Designing a nanobody against a Rummeliibacillus DUF2922 protein

The target is a DUF2922 domain-containing protein from Rummeliibacillus, or possibly one domain of it. The binding site spans strand, helix and loop segments and mixes hydrophobic side chains with polar and acidic ones.

Target sequence: MAKVLQLQFKTAGGANCSLSIDTPKDNLTTAEVYQVMNTILSNNVFEIEGSPLSEIVGARYVERNVTELKA

Starting nanobody: QVQLQESGGGLVQAGGSLRLSCAASGTIDSVLRSGWYRQAPGKQREWVAGIDSYGRTSYADFVKGRFTISRDNAKNTVFLQMNSLKPEDTAVYYCNRIIFRYGKVEIPWGKGTQVTVSS

Predicted complex (target, then binder):
């Protein structure tokens, strides 16, 4: 089972942007996740579709499960 | 510490092509995004292209399909294929990454590689 931590932002141009961290062995706390996002936001050097990141929207863990259906 | 090193720059005639590489050294748990930037003398640095952890790419309008960003995760390397080069593309090209390691984010920059396009 793969688990990804999605970090959700908006750009200055209003577009939604998600950055992902592949499955850390242990889950980060909410405080640790928001510290990561604040560090990314405060660097203000990355552009997404020509716009820098401007605000944090939220964060979530996403896990995908697959069950094969056999004929 | 993670260090980035660009290579592949040089002198090329207008209309020509170059392929830039950005290799990373050190242990990285995840790469959230990689990007290429450029800066000509006396001008502000500007974003050129980016690629995220899902392989989704984005480009500045001024490249108009001439540049392609790609990556090789096994080698921790990101590439910028530059085709149909123009004198206006002359600049120092930098790579940058958002990386995650040991529970923290780092945002390293490379030292840059010179691209010069002659008319």
């Amino acid at each position: 089972m793969a688990k990804v931590l999605q970090l959700q932002f908006k750009t200055a141009g209003g577009a939604n942007c998600s950055l992902s961290i592949d499955t850390p062995k242990d889950n980060l706390t909410t405080a640790e996740v928001y510290q990561v996002m604040n560090t990314i936001l405060s660097n203000n050097v990355f552009e997404i579709e020509g716009s820098p990141l401007s605000e944090i929207v939220g964060a979530r863990y996403v896990e995908r499960n697959v069950t094969e259906l056999k004929a | 510490q993670v260090q980035l090193q660009e290579s592949g720059g040089g002198l090329v005639q207008a209309g020509g092509s170059l392929r830039l590489s950005c290799a990373a050294s050190g242990t990285i748990d995840s790469v959230l995004r990689s990007g290429w930037y450029r800066q000509a003398p006396g001008k502000q640095r500007e974003w050129v292209a980016g690629i995220d952890s899902y392989g989704r790419t984005s480009y500045a309008d001024f490249v108009k399909g001439r540049f392609t960003i790609s990556r090789d995760n096994a080698k921790n390397t990101v590439f910028l294929q530059m085709n149909s080069l123009k004198p206006e593309d002359t600049a120092v090209y930098y790579c940058n990454r958002i990386i995650f390691r040991y529970g923290k984010v780092e945002i390293p920059w490379g030292k840059g590689t010179q691209v010069t396009v002659s008319s």

All structures and binding outcomes here are computed, not measured. Residues are numbered sequentially along each chain, not by an antibody scheme. Each step edits the template, the best nanobody so far. Edited residues always belong to the nanobody, and the residues they touch belong to the target.

1. What does V105Q do to binding? Val105 in CDR3 rests against the target's helical Val36, Thr39 and Ile40. The edit is predicted to impair binding severely and is dropped. No reliable pose emerges, probably because a longer, polar side chain suits this largely hydrophobic patch poorly.

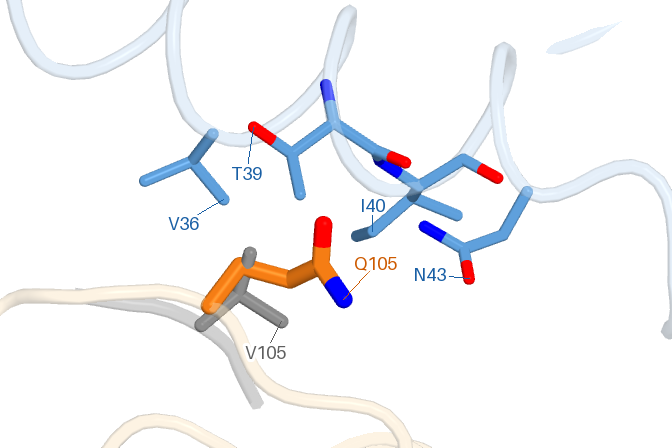
V105Q overlaid on the template's pose near Val36, Thr39 and Ile40, with the old side chain gray, the new one orange and target residues blue. Dashes in these pictures mark polar contacts in a single prediction; the discussion ignores those that don't recur across predictions.

2. How does I98L fare, given that Ile98 in CDR3 touches Ile40 and Phe46? The variant is expected to be a weaker binder, so isoleucine stays. Leucine keeps both partners, and the nanobody's Tyr37 gains packing against Val45. The contacts do not explain the loss, though branching may matter.

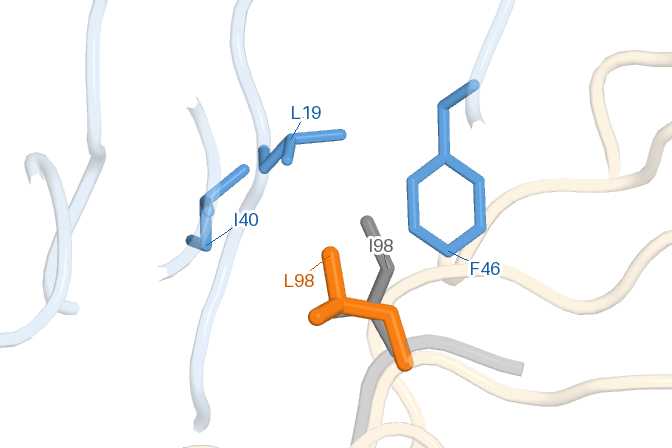
I98L beside the target's Leu19, Ile40 and Phe46.

3. What follows from R33W/D52S/Y102D? Arg33 in CDR1 lies against Leu19 and Phe46, while Asp52 and Tyr102 have no lasting target contact. The set is predicted to improve binding and becomes the template. Trp33 keeps both partners and adds Ile48; Ser52 and Asp102 form no stable contacts. The nanobody's Tyr37 gains packing on Val45 and its Trp47 on Phe46, and its Arg56 hydrogen-bonds to the Asn16 backbone, although its Trp109 leaves Val45. A broad ring plausibly suits this hydrophobic surface, but no edit is isolated.

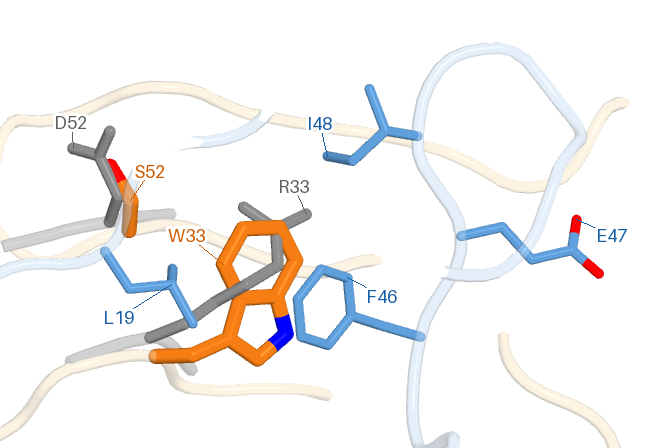
R33W and D52S with the target's Leu19, Phe46, Glu47 and Ile48.

4. What is the effect of L32G/S58E/N96W? Leu32 in CDR1 sits on Leu19 and Ile21, Ser58 in CDR2 hydrogen-bonds to the Glu47 backbone, and Asn96 in CDR3 grazes Val45. Together the edits are expected to hurt badly, and none is kept. The model finds no dependable placement. Glycine removes a hydrophobic side chain and glutamate brings charge near an acidic loop, so either could contribute, as could tryptophan's bulk.

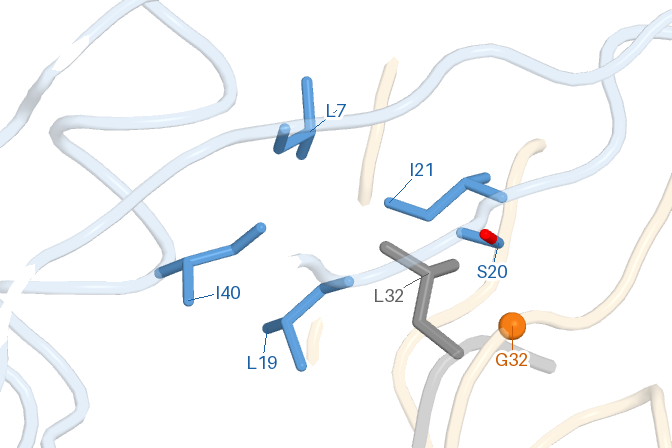
L32G near the target's Leu7, Leu19, Ile21 and Ile40.

5. How does S58T alone compare, when Ser58 bonds to the Glu47 backbone? It is predicted to weaken binding, and serine stays. Thr58 holds no steady contact, and the nanobody also loses Arg56's bond to Asn16 and Ile98's packing on Val45. The added methyl may hinder a close approach to the loop.

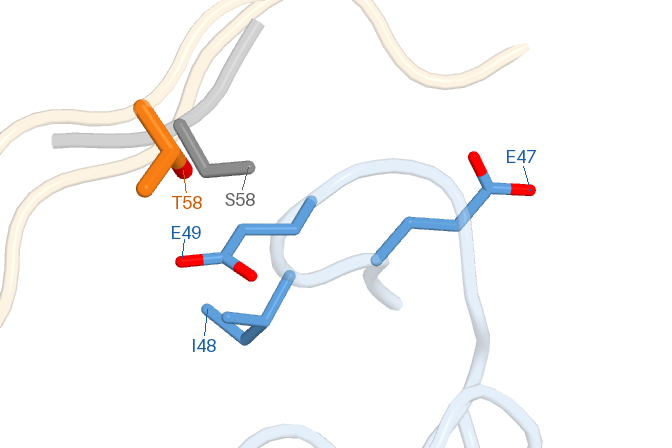
S58T beside the target's Glu47, Ile48 and Glu49.

6. What happens with L32R/I98L/F100N? Leu32 touches Leu19 and Ile21, Ile98 touches Ile40, Val45 and Phe46, and Phe100 in CDR3 touches Ile21 and Leu28. A far weaker binder is expected, so the template stands. No trustworthy pose remains. Two hydrophobic contacts receive charged or polar side chains, a likely cost on top of I98L.

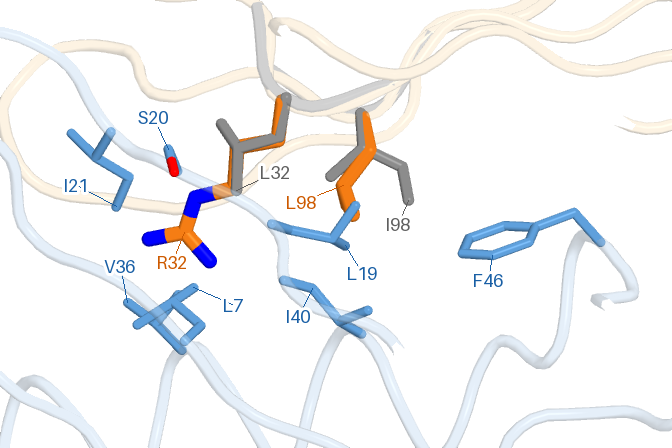
L32R and I98L overlaid on the template's pose near Leu19, Ile21, Ile40 and Phe46.

7. Where does W33E/Y54K/N96F lead? Trp33 covers Leu19, Phe46 and Ile48, Tyr54 in CDR2 leans on Ser20, and Asn96 only brushes Val45. The combination is predicted to strengthen binding and is the new template. Lys54 keeps Ser20 and forms a salt bridge with Asp22, while Phe96 and the nanobody's Ile107 now pack against Val45. Glu33 retains only Phe46, and the nanobody's Arg56 releases Asn16. The charge pair and added packing may outweigh these losses.

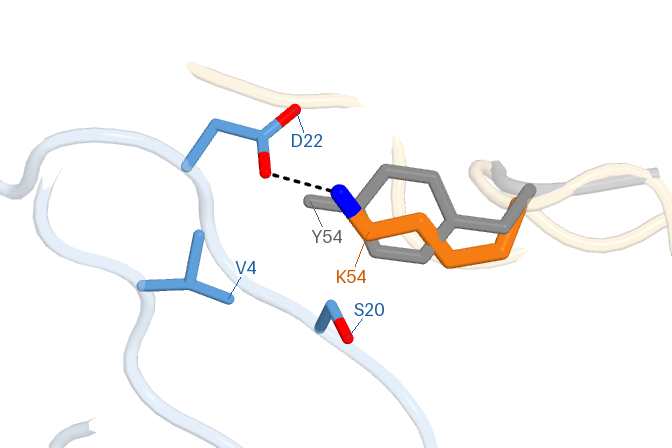
Y54K with the target's Val4, Ser20 and Asp22.

8. What comes of L32Y/I98V/G103N? Leu32 meets Leu19 and Ile21, Ile98 meets Ile40, Val45 and Phe46, and Gly103 in CDR3 skims Val36. These edits are predicted to impair binding greatly and are discarded. The pose becomes uncertain. Tyrosine may crowd its site, valine may leave a gap, and asparagine may restrict the loop; their effects cannot be separated.

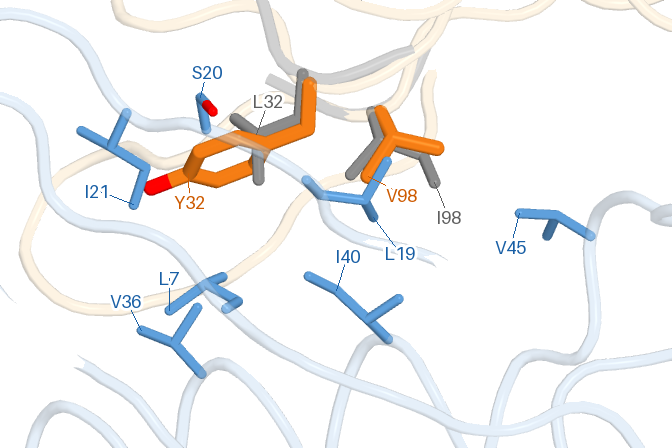
L32Y and I98V overlaid on the template's pose near Leu19, Ile21, Ile40 and Val45.

9. How does S53F/K54Y/I98L perform? Ser53 in CDR2 lightly touches Ser20, Lys54 contacts Ser20 and pairs with Asp22, and Ile98 spans Ile40, Val45 and Phe46. The set is expected to hurt and is left behind. Phe53 merely grazes Asp22, Tyr54 keeps Ser20 without the salt bridge, and Leu98 holds only Ile40. Both the lost charge pair and the reduced packing could contribute.

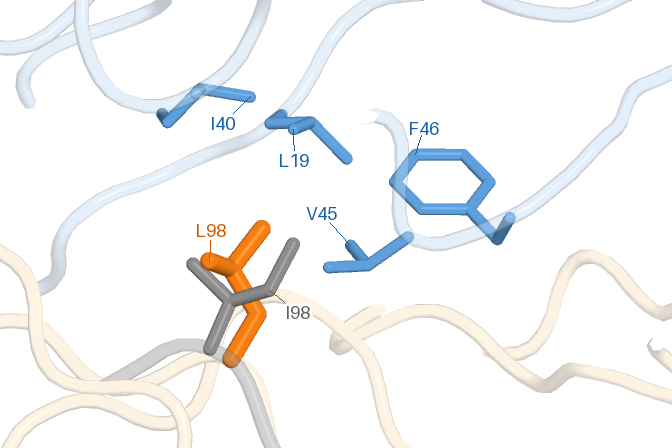
I98L among the target's Leu19, Ile40, Val45 and Phe46.

10. What does E33W do by itself, with Glu33 touching only Phe46? The result is expected to be a stronger binder and takes over as the template. Trp33 contacts Phe46 and Ile48, and the nanobody's Arg56 regains its bond to the Asn16 backbone. The ring probably covers this surface better while removing a negative charge near an acidic loop. This suggests that step 7 gained despite W33E.

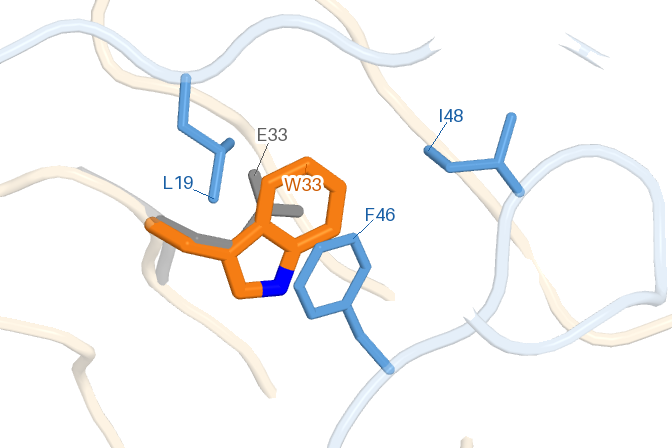
E33W with the target's Leu19, Phe46 and Ile48.

11. How does S58D affect binding, given Ser58's bond to the Glu47 backbone? Predicted binding is essentially unchanged, and the template keeps serine. Asp58 touches Ile48 and hydrogen-bonds to the Glu49 backbone instead. One backbone bond seems to replace another, so negative charge is not ruled out here.

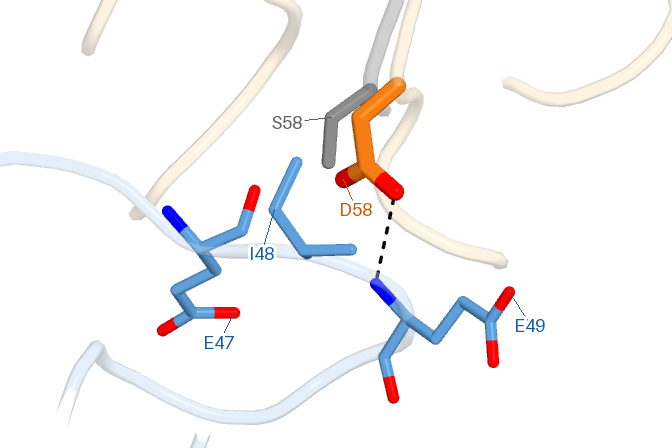
S58D beside the target's Glu47, Ile48 and Glu49.

12. What results from S30R/L32R/F100V? Ser30 in CDR1 touches Ile21 and hydrogen-bonds to the Asp22 backbone. Leu32 lies on Leu19 and Ile21, and Phe100 on Ile21, Leu28 and Val36. The trio is predicted to weaken binding sharply and is not kept. No convincing pose is found, perhaps because all three side chains around the target's Ile21 change at once.

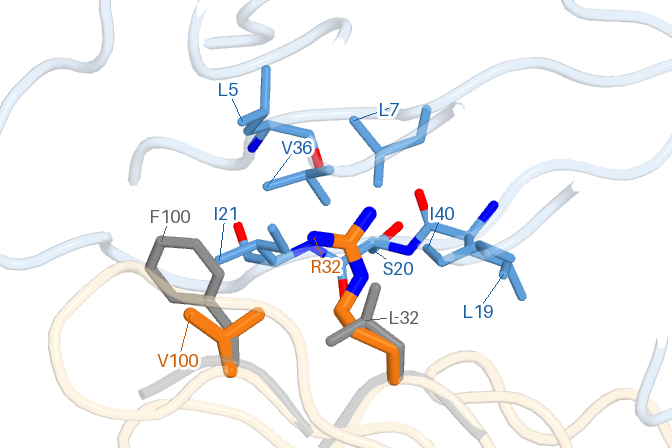
L32R and F100V overlaid on the template's pose near Leu19, Ile21 and Val36.

13. What about S58H/F96I/I98W? Ser58 bonds to the Glu47 backbone, Phe96 rests on Val45, and Ile98 contacts Ile40, Val45 and Phe46. This variant is expected to be a much weaker binder and is set aside. It has no well-defined placement. Tryptophan may be too large for position 98, though the other edits could share the blame.

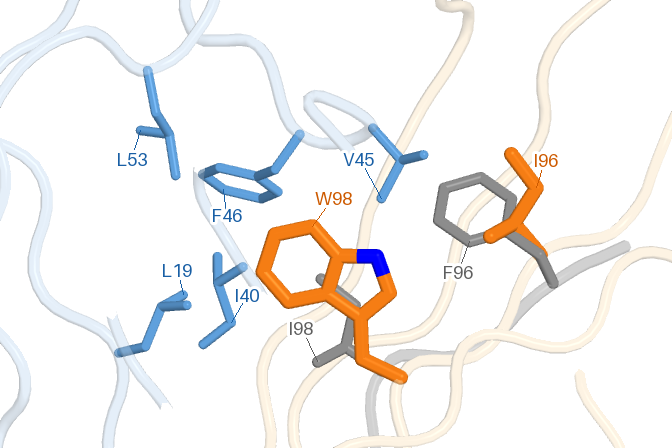
I98W and F96I near the target's Leu19, Ile40, Val45 and Phe46.

14. What does L32T do, where Leu32 nestles against Leu19 and Ile21? It is expected to hurt greatly, so leucine remains. This edit alone leaves no reliable pose. Threonine is shorter and more polar, and since sets containing glycine, arginine or tyrosine here also fare poorly, the site probably needs both leucine's shape and its hydrophobicity.

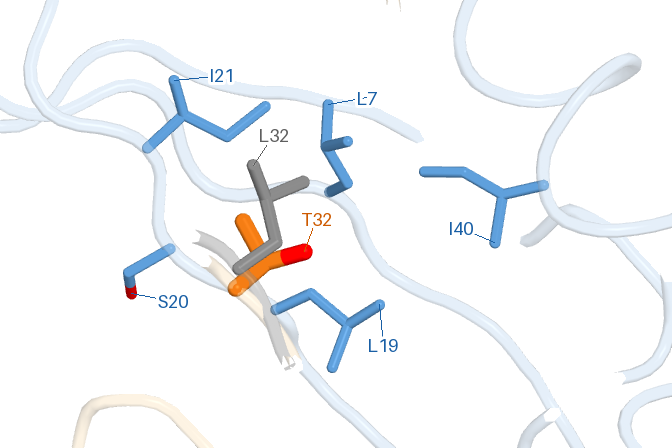
L32T near the target's Leu7, Leu19, Ile21 and Ile40.

15. How does D29P/L32F/F100N turn out? Asp29 in CDR1 brushes Asp22 and Lys25, Leu32 contacts Leu19 and Ile21, and Phe100 contacts Ile21, Leu28 and Val36. The edits are predicted to impair binding heavily, and the template holds. The model cannot settle on a pose. Phe32 is hydrophobic but may fit poorly; polar Asn100 or rigid Pro29 could also be responsible.

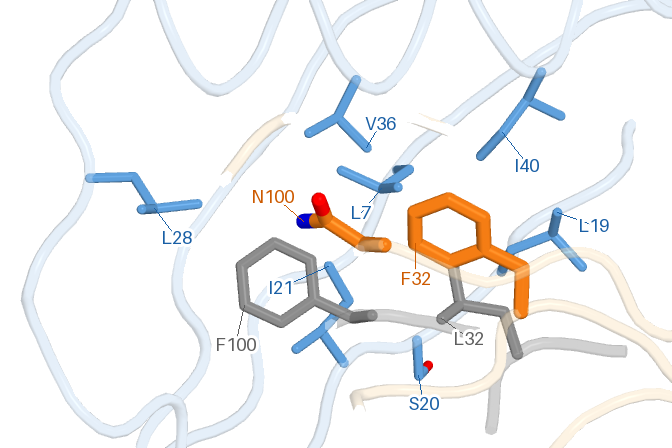
L32F and F100N overlaid on the template's pose near Leu19, Ile21, Leu28 and Val36.

16. What is the outcome of F100H, with Phe100 lying across Ile21, Leu28 and Val36? The edit is predicted to weaken binding drastically and is dropped. No credible pose survives. Histidine is aromatic but smaller and more polar, so a large nonpolar surface seems to be what counts, consistent with the sets containing asparagine or valine here.

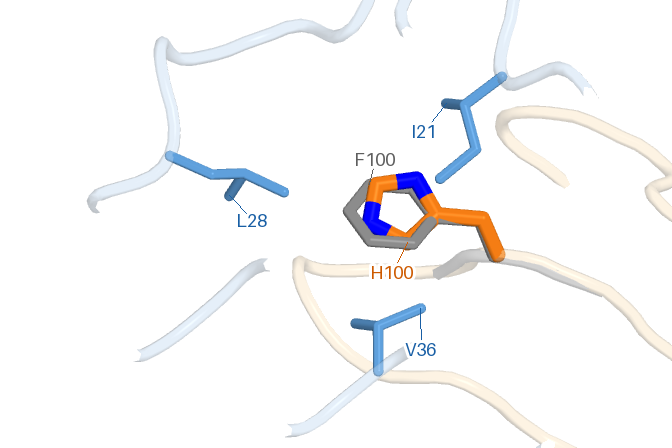
F100H overlaid on the template's pose near Ile21, Leu28 and Val36.

17. What does S30G/W33R/F96N bring? Ser30 touches Ile21 and bonds to the Asp22 backbone, Trp33 covers Phe46 and Ile48, and Phe96 meets Val45. A much weaker binder is expected, and nothing carries forward. Gly30 has no stable contact, Arg33 only skims Glu47, Ile48 and Glu49, and Asn96 grazes Val45. The nanobody also loses Trp47's packing on Phe46 and the bonds from Arg56 to Asn16 and Ser58 to Glu47. The interface appears to loosen in several places together.

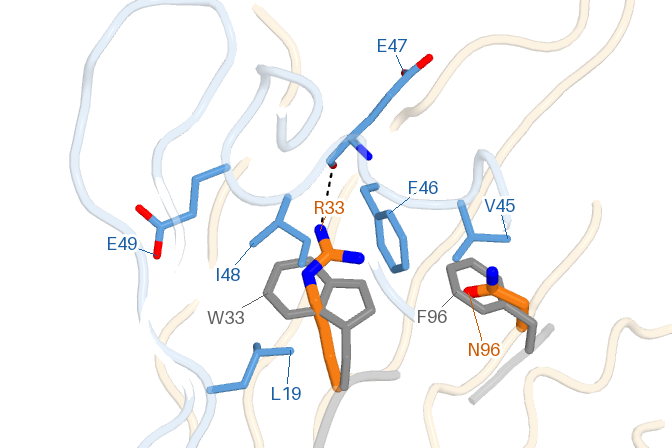
W33R and F96N near the target's Val45, Phe46, Glu47, Ile48 and Glu49.

18. How does S30P compare, given that Ser30 touches Ile21 and bonds to the Asp22 backbone? It is predicted to impair binding, so serine stays. Pro30 keeps Ile21 but loses the hydrogen bond, probably because proline has neither a hydroxyl nor a backbone NH to donate.

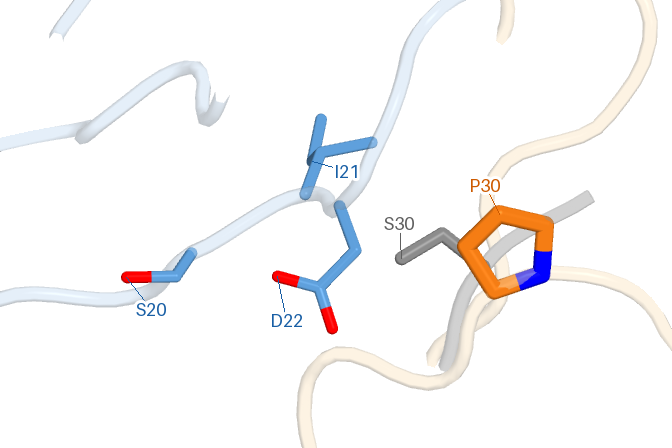
S30P beside the target's Ser20, Ile21 and Asp22.

The best design is the template from step 10, carrying R33W/D52S/Y54K/N96F/Y102D. It is predicted to bind far better than the starting nanobody, with moderate confidence in the modelled interface.

Final nanobody: QVQLQESGGGLVQAGGSLRLSCAASGTIDSVLWSGWYRQAPGKQREWVAGISSKGRTSYADFVKGRFTISRDNAKNTVFLQMNSLKPEDTAVYYCFRIIFRDGKVEIPWGKGTQVTVSS

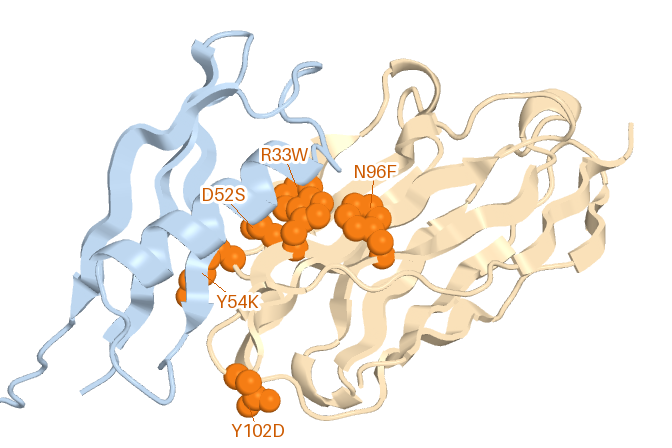
The final complex, with the target pale blue, the nanobody pale orange and side chains that differ from the start as orange spheres.

The predictions favor a closely fitted hydrophobic center. On the nanobody, that means Leu32 against the target's Leu19 and Ile21, Phe100 against Ile21, Leu28 and Val36, Val105 against Val36, Thr39 and Ile40, and Ile98 against Ile40, Val45 and Phe46. They also favor tryptophan over glutamate at position 33, facing Phe46 and Ile48. Phe96 against Val45 and Lys54 paired with Asp22 look useful, although neither is tested alone.

Around this center, the predictions favor small hydrogen-bonding side chains: serine at nanobody position 30 for the target's Asp22 backbone, and serine or aspartate at 58 for the backbone of Glu47 or Glu49. They argue against polar replacements at 32, 100 and 105, proline at 30, and even the conservative swaps to leucine at 98 and threonine at 58.